# Changing an antibody Fv against the KfrA N-terminal domain

A glycine sits just past the end of a helix in the target, a KfrA N-terminal DNA-binding domain-containing protein from Aeromonadales. With no side chain to cover it, its backbone lies open to hydrogen bonding. The starting antibody Fv meets this loop, the helix before it and a second helical stretch nearby. All structures and binding effects here are computed estimates, and only experiments could confirm them.

Target sequence: MSNQDIINAIHGLMREGKSITTASVKARLNGPVNMAQLLQLVSRYKQSPDSLPAADNPAPAAPETAGQQPELAARVAELEARVARLEQWLEQKR

Starting Fv: VH: EVQLVQSGAEVKKPGESLKISCKGSGYISPKDAIGWVRQMPGKGLEWMGFIRPYYGTINYAPSFQGQVTISADKSISTAYLQWSSLKASDTAMYYCARAKLGIDSRRIESWGQGTLVTVSS VL: DIQMTQSPSSLSASVGDRVTITCRASQSVDDDLAWYQQKPGKAPKLLIYAASTLQSGVPSRFSGSGSGTDFTLTISSLQPEDFATYYCQQLYDPPYTFGQGTKVEIK

Numbering runs sequentially along each chain, without an antibody numbering scheme. Binder residues are marked heavy-chain or light-chain, and unmarked residues belong to the target.

At the start, light-chain Y96 and heavy-chain R106 both hydrogen-bond to the backbone of that glycine, G17. Heavy-chain CDR-H2 lies against M14 and R15, heavy-chain I103 nestles among I10, M14, I20, Y45 and K46, and light-chain CDR-L3 runs along G17 to S19. Each round alters the parent, meaning the best design so far, and is compared with it.

## Round 1: heavy-chain T57S

Heavy-chain T57, in CDR-H2, rests against R15. The change to serine removes a methyl group and keeps the hydroxyl.

By the score, the variant is superior, and it becomes the parent. The serine still touches R15 and now hydrogen-bonds to its backbone. The pose shifts, bringing heavy-chain Y55 against H11. An unbranched side chain may settle more easily at the helix end, where backbone carbonyls lack helical partners.

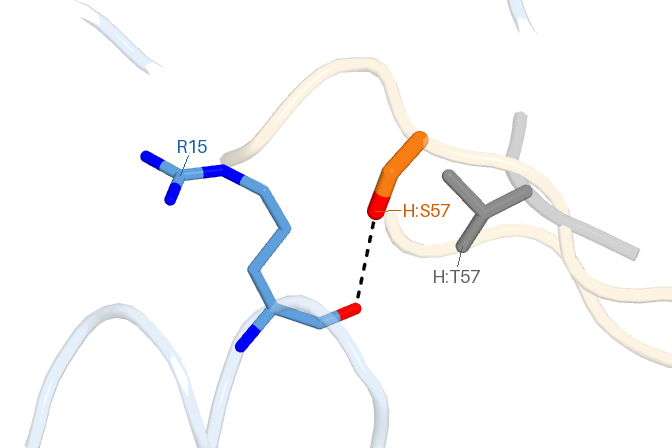
Heavy-chain T57S beside R15, with the old side chain gray, the new one orange and target residues blue, as in all close-ups. In every panel, a dashed line is a polar contact in that particular model; the discussion ignores those that don't recur across predictions.

## Round 2: heavy-chain I103E and light-chain D30Q

Heavy-chain I103, in CDR-H3, contacts I10, I20, Y45 and K46 in the parent. Light-chain D30, in CDR-L1, only grazes T21.

The pair is far inferior by the score, so the parent stays. The glutamate keeps just a faint contact with K46, while the glutamine grazes T21 as before. Heavy-chain R52 loses its packing on M14 and R15, and new contacts with S19, P49 and D50 do not compensate. A charge in a largely hydrophobic patch is the likely problem, although the two changes are not separated.

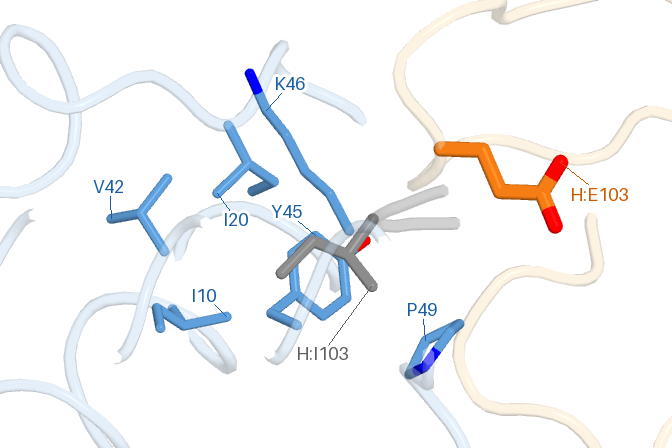
Heavy-chain I103E with I10, I20, V42, Y45, K46 and P49.

## Round 3: heavy-chain I58V and I103V

Each change shortens an isoleucine by one carbon. Heavy-chain I58 has no stable contact with the target, whereas heavy-chain I103 fills the patch around I10, I20, Y45 and K46.

The score puts this variant far below the parent, and it is dropped. The valine at heavy-chain 103 touches P49 instead of that patch, and heavy-chain S57 loses its packing on R15. Hydrophobic character alone may be insufficient without isoleucine's reach. Heavy-chain V58 remains out of contact but could be disturbing its neighbor.

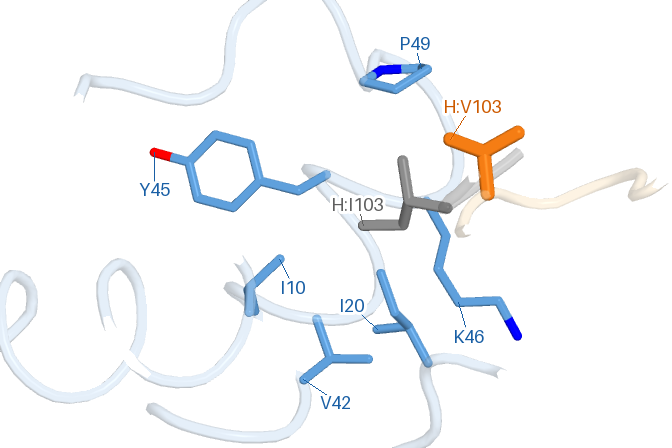
Heavy-chain I103V with I10, I20, V42, Y45, K46 and P49.

## Round 4: heavy-chain R52K

Heavy-chain R52, in CDR-H2, hydrogen-bonds to the M14 backbone and lies against M14 and R15. Lysine keeps the positive charge with a smaller tip.

This change proves superior and is carried forward. The lysine makes the same contacts, and in the shifted pose heavy-chain P30 gains packing on H11 and M14. The slimmer side chain plausibly preserves the backbone bond while letting CDR-H1 approach the helix.

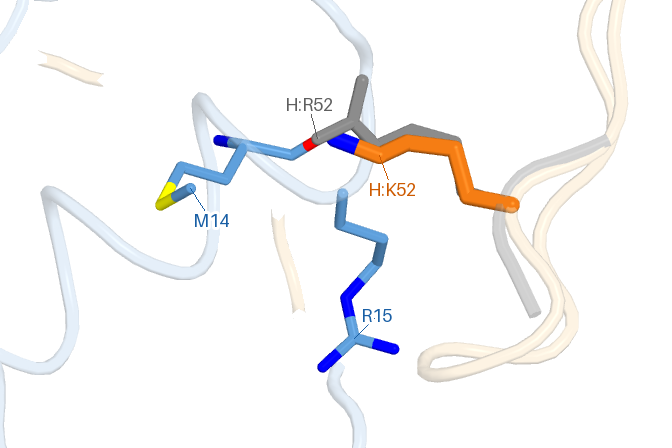
Heavy-chain R52K beside M14 and R15, with the old binder laid onto the new pose.

## Round 5: heavy-chain K31S

Heavy-chain K31, in CDR-H1, brushes M14 and D50. Serine removes its charge and most of its length.

The score is essentially unchanged, and the parent keeps its lysine. The serine still brushes M14, and heavy-chain P30 loses contact with H11. The lysine therefore seems to contribute little that a small polar residue cannot.

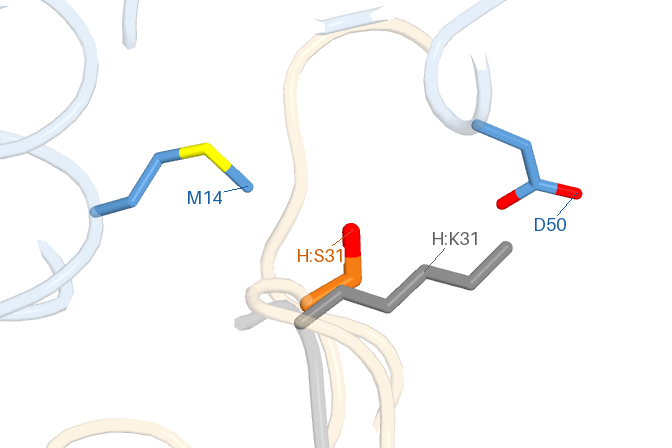
Heavy-chain K31S with M14 and D50.

## Round 6: heavy-chain Y55R and light-chain Y92F

Heavy-chain Y55, in CDR-H2, hydrogen-bonds to H11 and covers H11, M14 and R15. Light-chain Y92, in CDR-L3, leans on S19 and shares a backbone-to-backbone hydrogen bond with it.

Together the changes are far inferior, and neither is kept. The variant cannot be placed reliably on the target, so there are no new contacts to interpret. Arginine would replace a broad ring with a positive charge near R15, while phenylalanine could in principle keep the backbone bond. That makes the heavy-chain change the stronger suspect, without isolating it.

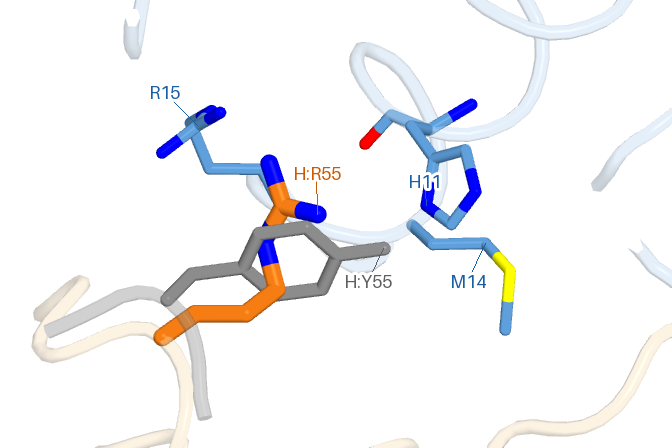
Heavy-chain Y55R with H11, M14 and R15, the variant laid onto the earlier design's pose.

## Round 7: heavy-chain K31L and S57T

Heavy-chain K31 lightly touches M14 and D50. Heavy-chain S57, which returns here to threonine, rests on R15 and bonds to its backbone.

By the score the result is far inferior, and the parent stands. The leucine reaches P49, while heavy-chain D104 leaves P49 for a salt bridge with K46 and heavy-chain I103 loses I10. The leucine may be displacing CDR-H3. The threonine keeps both R15 interactions, so that hydrogen bond alone is unlikely to explain serine's advantage in round 1.

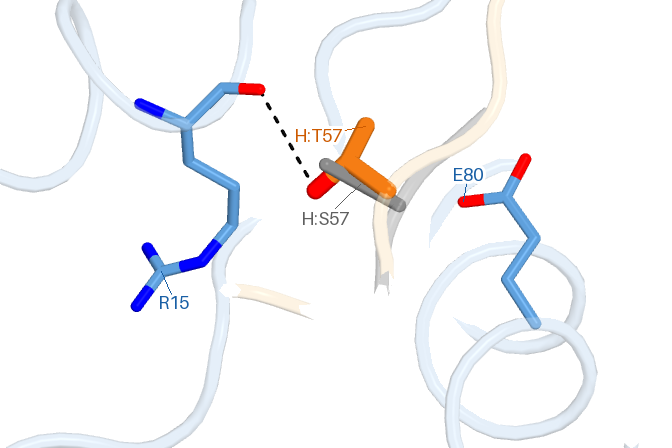
Heavy-chain S57T with R15 and E80, the old binder laid onto the new pose.

## Round 8: light-chain D30R

Light-chain D30 sits at the rim, just within reach of T21. Arginine lengthens the side chain and reverses its charge.

The variant scores as far inferior and is set aside. The arginine does pack against T21, but the pose shifts and heavy-chain P30 loses both H11 and M14. A new rim contact may tilt the Fv away from the helix, and added positive charge may suit this lysine- and arginine-bearing face poorly.

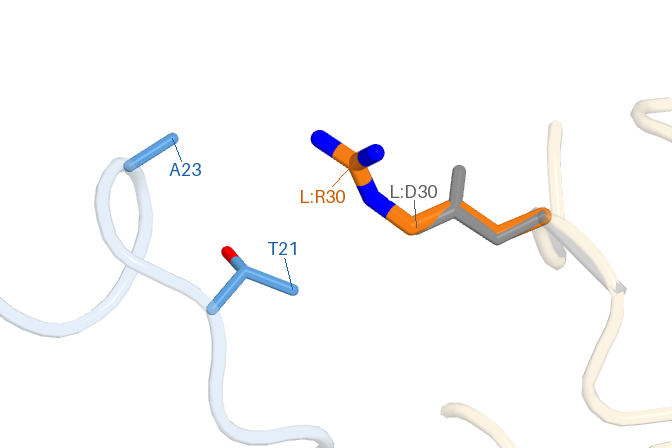
Light-chain D30R with T21 and A23, the old binder laid onto the new pose.

## Round 9: heavy-chain K100F and light-chain Y92H

Heavy-chain K100, in CDR-H3, makes no lasting target contact. Light-chain Y92 lies against S19, bonded to it backbone to backbone.

The score rates this pair superior, and both changes enter the parent. The histidine keeps those interactions and adds a second hydrogen bond to S19, although heavy-chain P30 loses H11. A compact polar ring suits a serine partner. The phenylalanine stays out of contact but might help shape CDR-H3, so neither change can take sole credit.

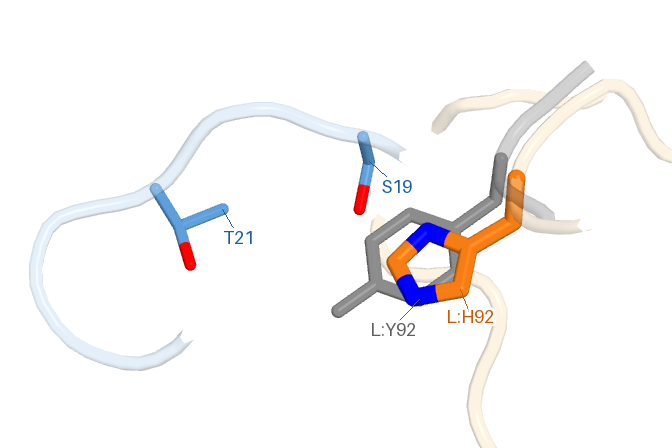
Light-chain Y92H with S19 and T21.

## Round 10: heavy-chain R106N and light-chain H92Q

Heavy-chain R106, in CDR-H3, hydrogen-bonds to the backbones of G17 and K18 and touches S19. Light-chain H92 holds S19 through packing and hydrogen bonds.

This combination is inferior by the score and goes no further. Both new amides only skim the loop, and the hydrogen bonds at both positions disappear. Heavy-chain I103 also loses I10, Y45 and K46, while heavy-chain K31 gains a salt bridge with D50. Polarity alone apparently cannot replace the reach and shape of the original pair.

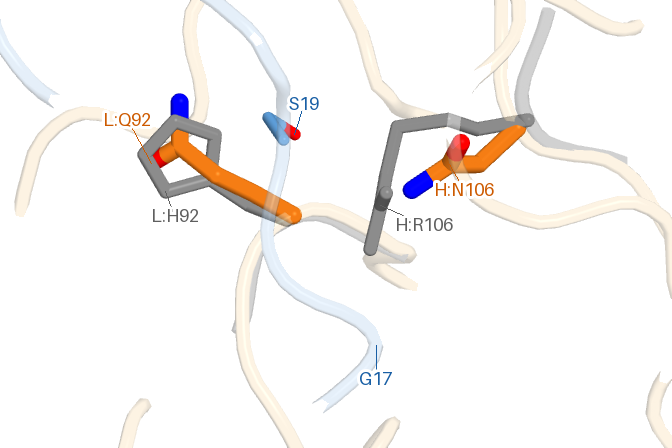
Light-chain H92Q and heavy-chain R106N with G17 and S19, the old binder laid onto the new pose.

## Round 11: heavy-chain Y55T

Heavy-chain Y55 spans H11, M14 and R15 and hydrogen-bonds to H11. Threonine retains a hydroxyl but has no ring.

The change is far inferior, leaving the parent in place. As in round 6, no dependable pose emerges, and this time a single change is responsible. Tyrosine probably supplies both a flat surface for the helix and the length to reach H11.

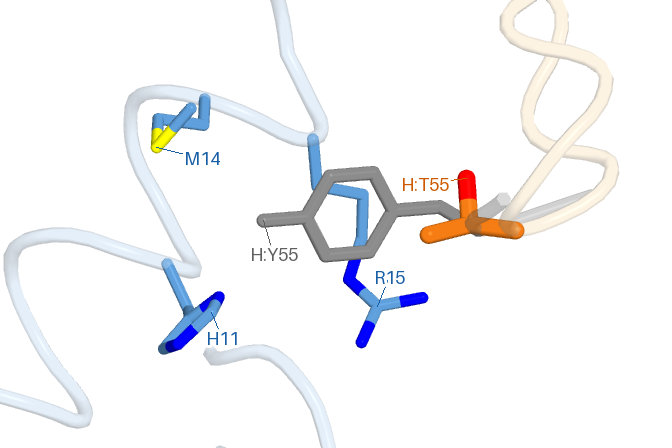
Heavy-chain Y55T with H11, M14 and R15, the variant laid onto the earlier design's pose.

## Round 12: heavy-chain K31V

In the current parent, heavy-chain K31 only glances off M14. Valine is short, branched and hydrophobic.

The score finds it inferior, so lysine remains. Like leucine in round 7, valine takes up P49, heavy-chain D104 moves from P49 toward K46, and heavy-chain I103 loses I10. Heavy-chain P30 also leaves M14. Since serine is tolerated, the likely trouble is a hydrophobic side chain competing with CDR-H3 for P49.

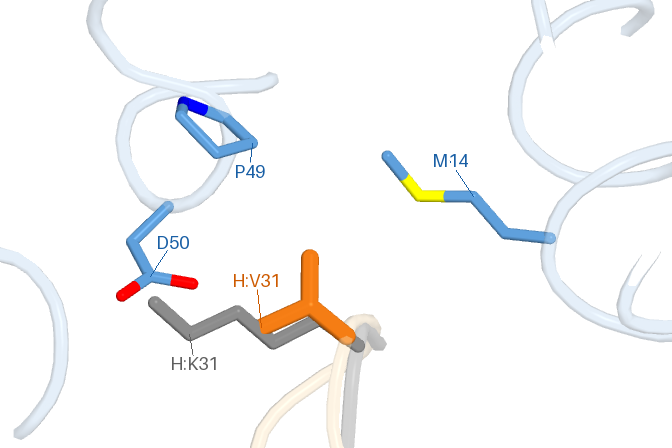
Heavy-chain K31V with M14, P49 and D50, the old binder laid onto the new pose.

## Round 13: heavy-chain R106T and light-chain D93G

Heavy-chain R106 bonds to the G17 and K18 backbones and rests on S19. Light-chain D93, in CDR-L3, makes marginal contact with K18 and S19.

Far inferior by the score, the pair is discarded. The Fv adopts a different pose, with the threonine out of steady contact and the glycine just brushing G17. Threonine is probably too short to reach the loop backbone, and glycine may loosen CDR-L3. Their separate effects are unknown.

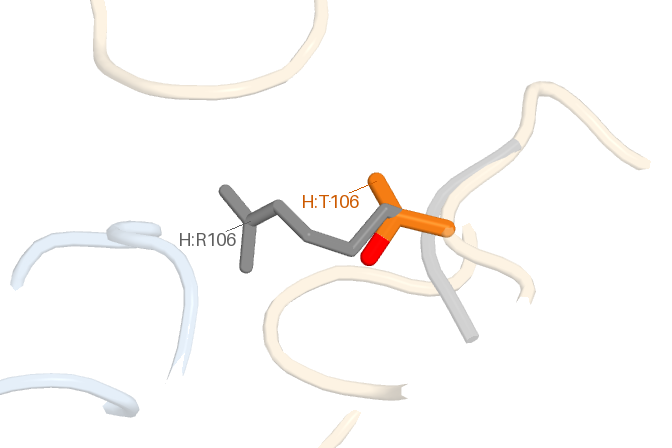
Heavy-chain R106T, with the old binder laid onto the new pose and no target residue near enough to draw.

## Round 14: heavy-chain S57T and light-chain D93F

Heavy-chain S57 touches R15 and bonds to its backbone. Light-chain D93 sits at the fringe of K18 and S19.

The outcome is far inferior, and the parent is retained. No trustworthy pose is available to explain it. Threonine still allows a pose in earlier designs, so suspicion falls on the bulky phenylalanine, which also removes a negative charge near K18, or on the combination.

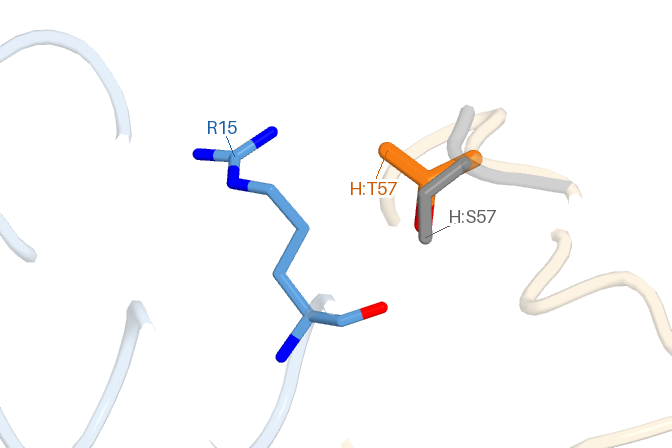
Heavy-chain S57T beside R15, the variant laid onto the earlier design's pose.

## Round 15: heavy-chain D104I

Heavy-chain D104, in CDR-H3, lies against P49. Isoleucine replaces its carboxylate with a branched hydrocarbon.

The score marks this change as far inferior, and it is not adopted. The isoleucine contacts K46 instead of P49, and the pose shifts. Aspartate may help hold the shape of CDR-H3 or complement nearby positive charge, but the contacts do not explain so large a loss.

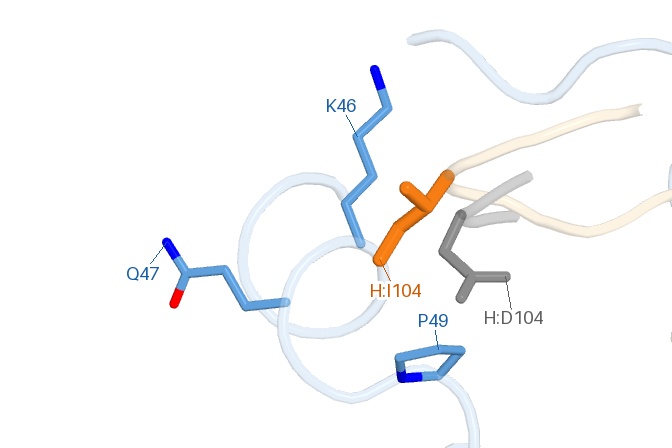
Heavy-chain D104I with K46, Q47 and P49, the old binder laid onto the new pose.

## The resulting design

The best design overall comes from round 9 and carries heavy-chain R52K, T57S and K100F with light-chain Y92H. It is far superior to the start by the score, and its interface is predicted with confidence.

Final Fv: VH: EVQLVQSGAEVKKPGESLKISCKGSGYISPKDAIGWVRQMPGKGLEWMGFIKPYYGSINYAPSFQGQVTISADKSISTAYLQWSSLKASDTAMYYCARAFLGIDSRRIESWGQGTLVTVSS VL: DIQMTQSPSSLSASVGDRVTITCRASQSVDDDLAWYQQKPGKAPKLLIYAASTLQSGVPSRFSGSGSGTDFTLTISSLQPEDFATYYCQQLHDPPYTFGQGTKVEIK

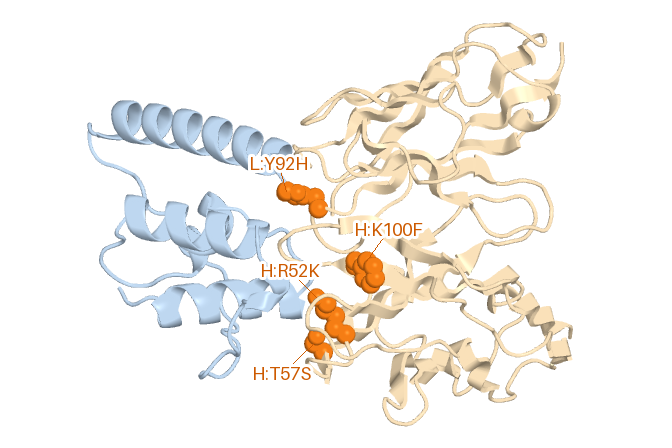
The whole final complex, with the target pale blue, the binder pale orange and side chains that differ from the start as orange spheres.

## What this target wants from a binder

Along H11, M14 and R15, the predictions favor tyrosine at heavy-chain 55, flanked by slim hydrogen-bond donors: lysine at heavy-chain 52 and serine at heavy-chain 57. At the G17 to S19 loop, they favor backbone recognition by a long donor, heavy-chain R106, together with light-chain Y96 and H92. Light-chain P94 and Y96 and heavy-chain P30 contribute contacts but are never varied. The patch of I10, I20, Y45 and K46 appears to need isoleucine's hydrophobic reach at heavy-chain 103, with heavy-chain D104 alongside on P49.

The predictions disfavor branched hydrophobic residues at heavy-chain 31 and 104, arginine at light-chain 30 and loss of the tyrosine at heavy-chain 55. Paired changes also argue, less directly, against shortening or charging heavy-chain 103, shortening heavy-chain 106, or placing glycine or phenylalanine at light-chain 93. New contacts at the rim, even salt bridges, do not appear to repay a loosened hold on the central helix, loop and hydrophobic patch.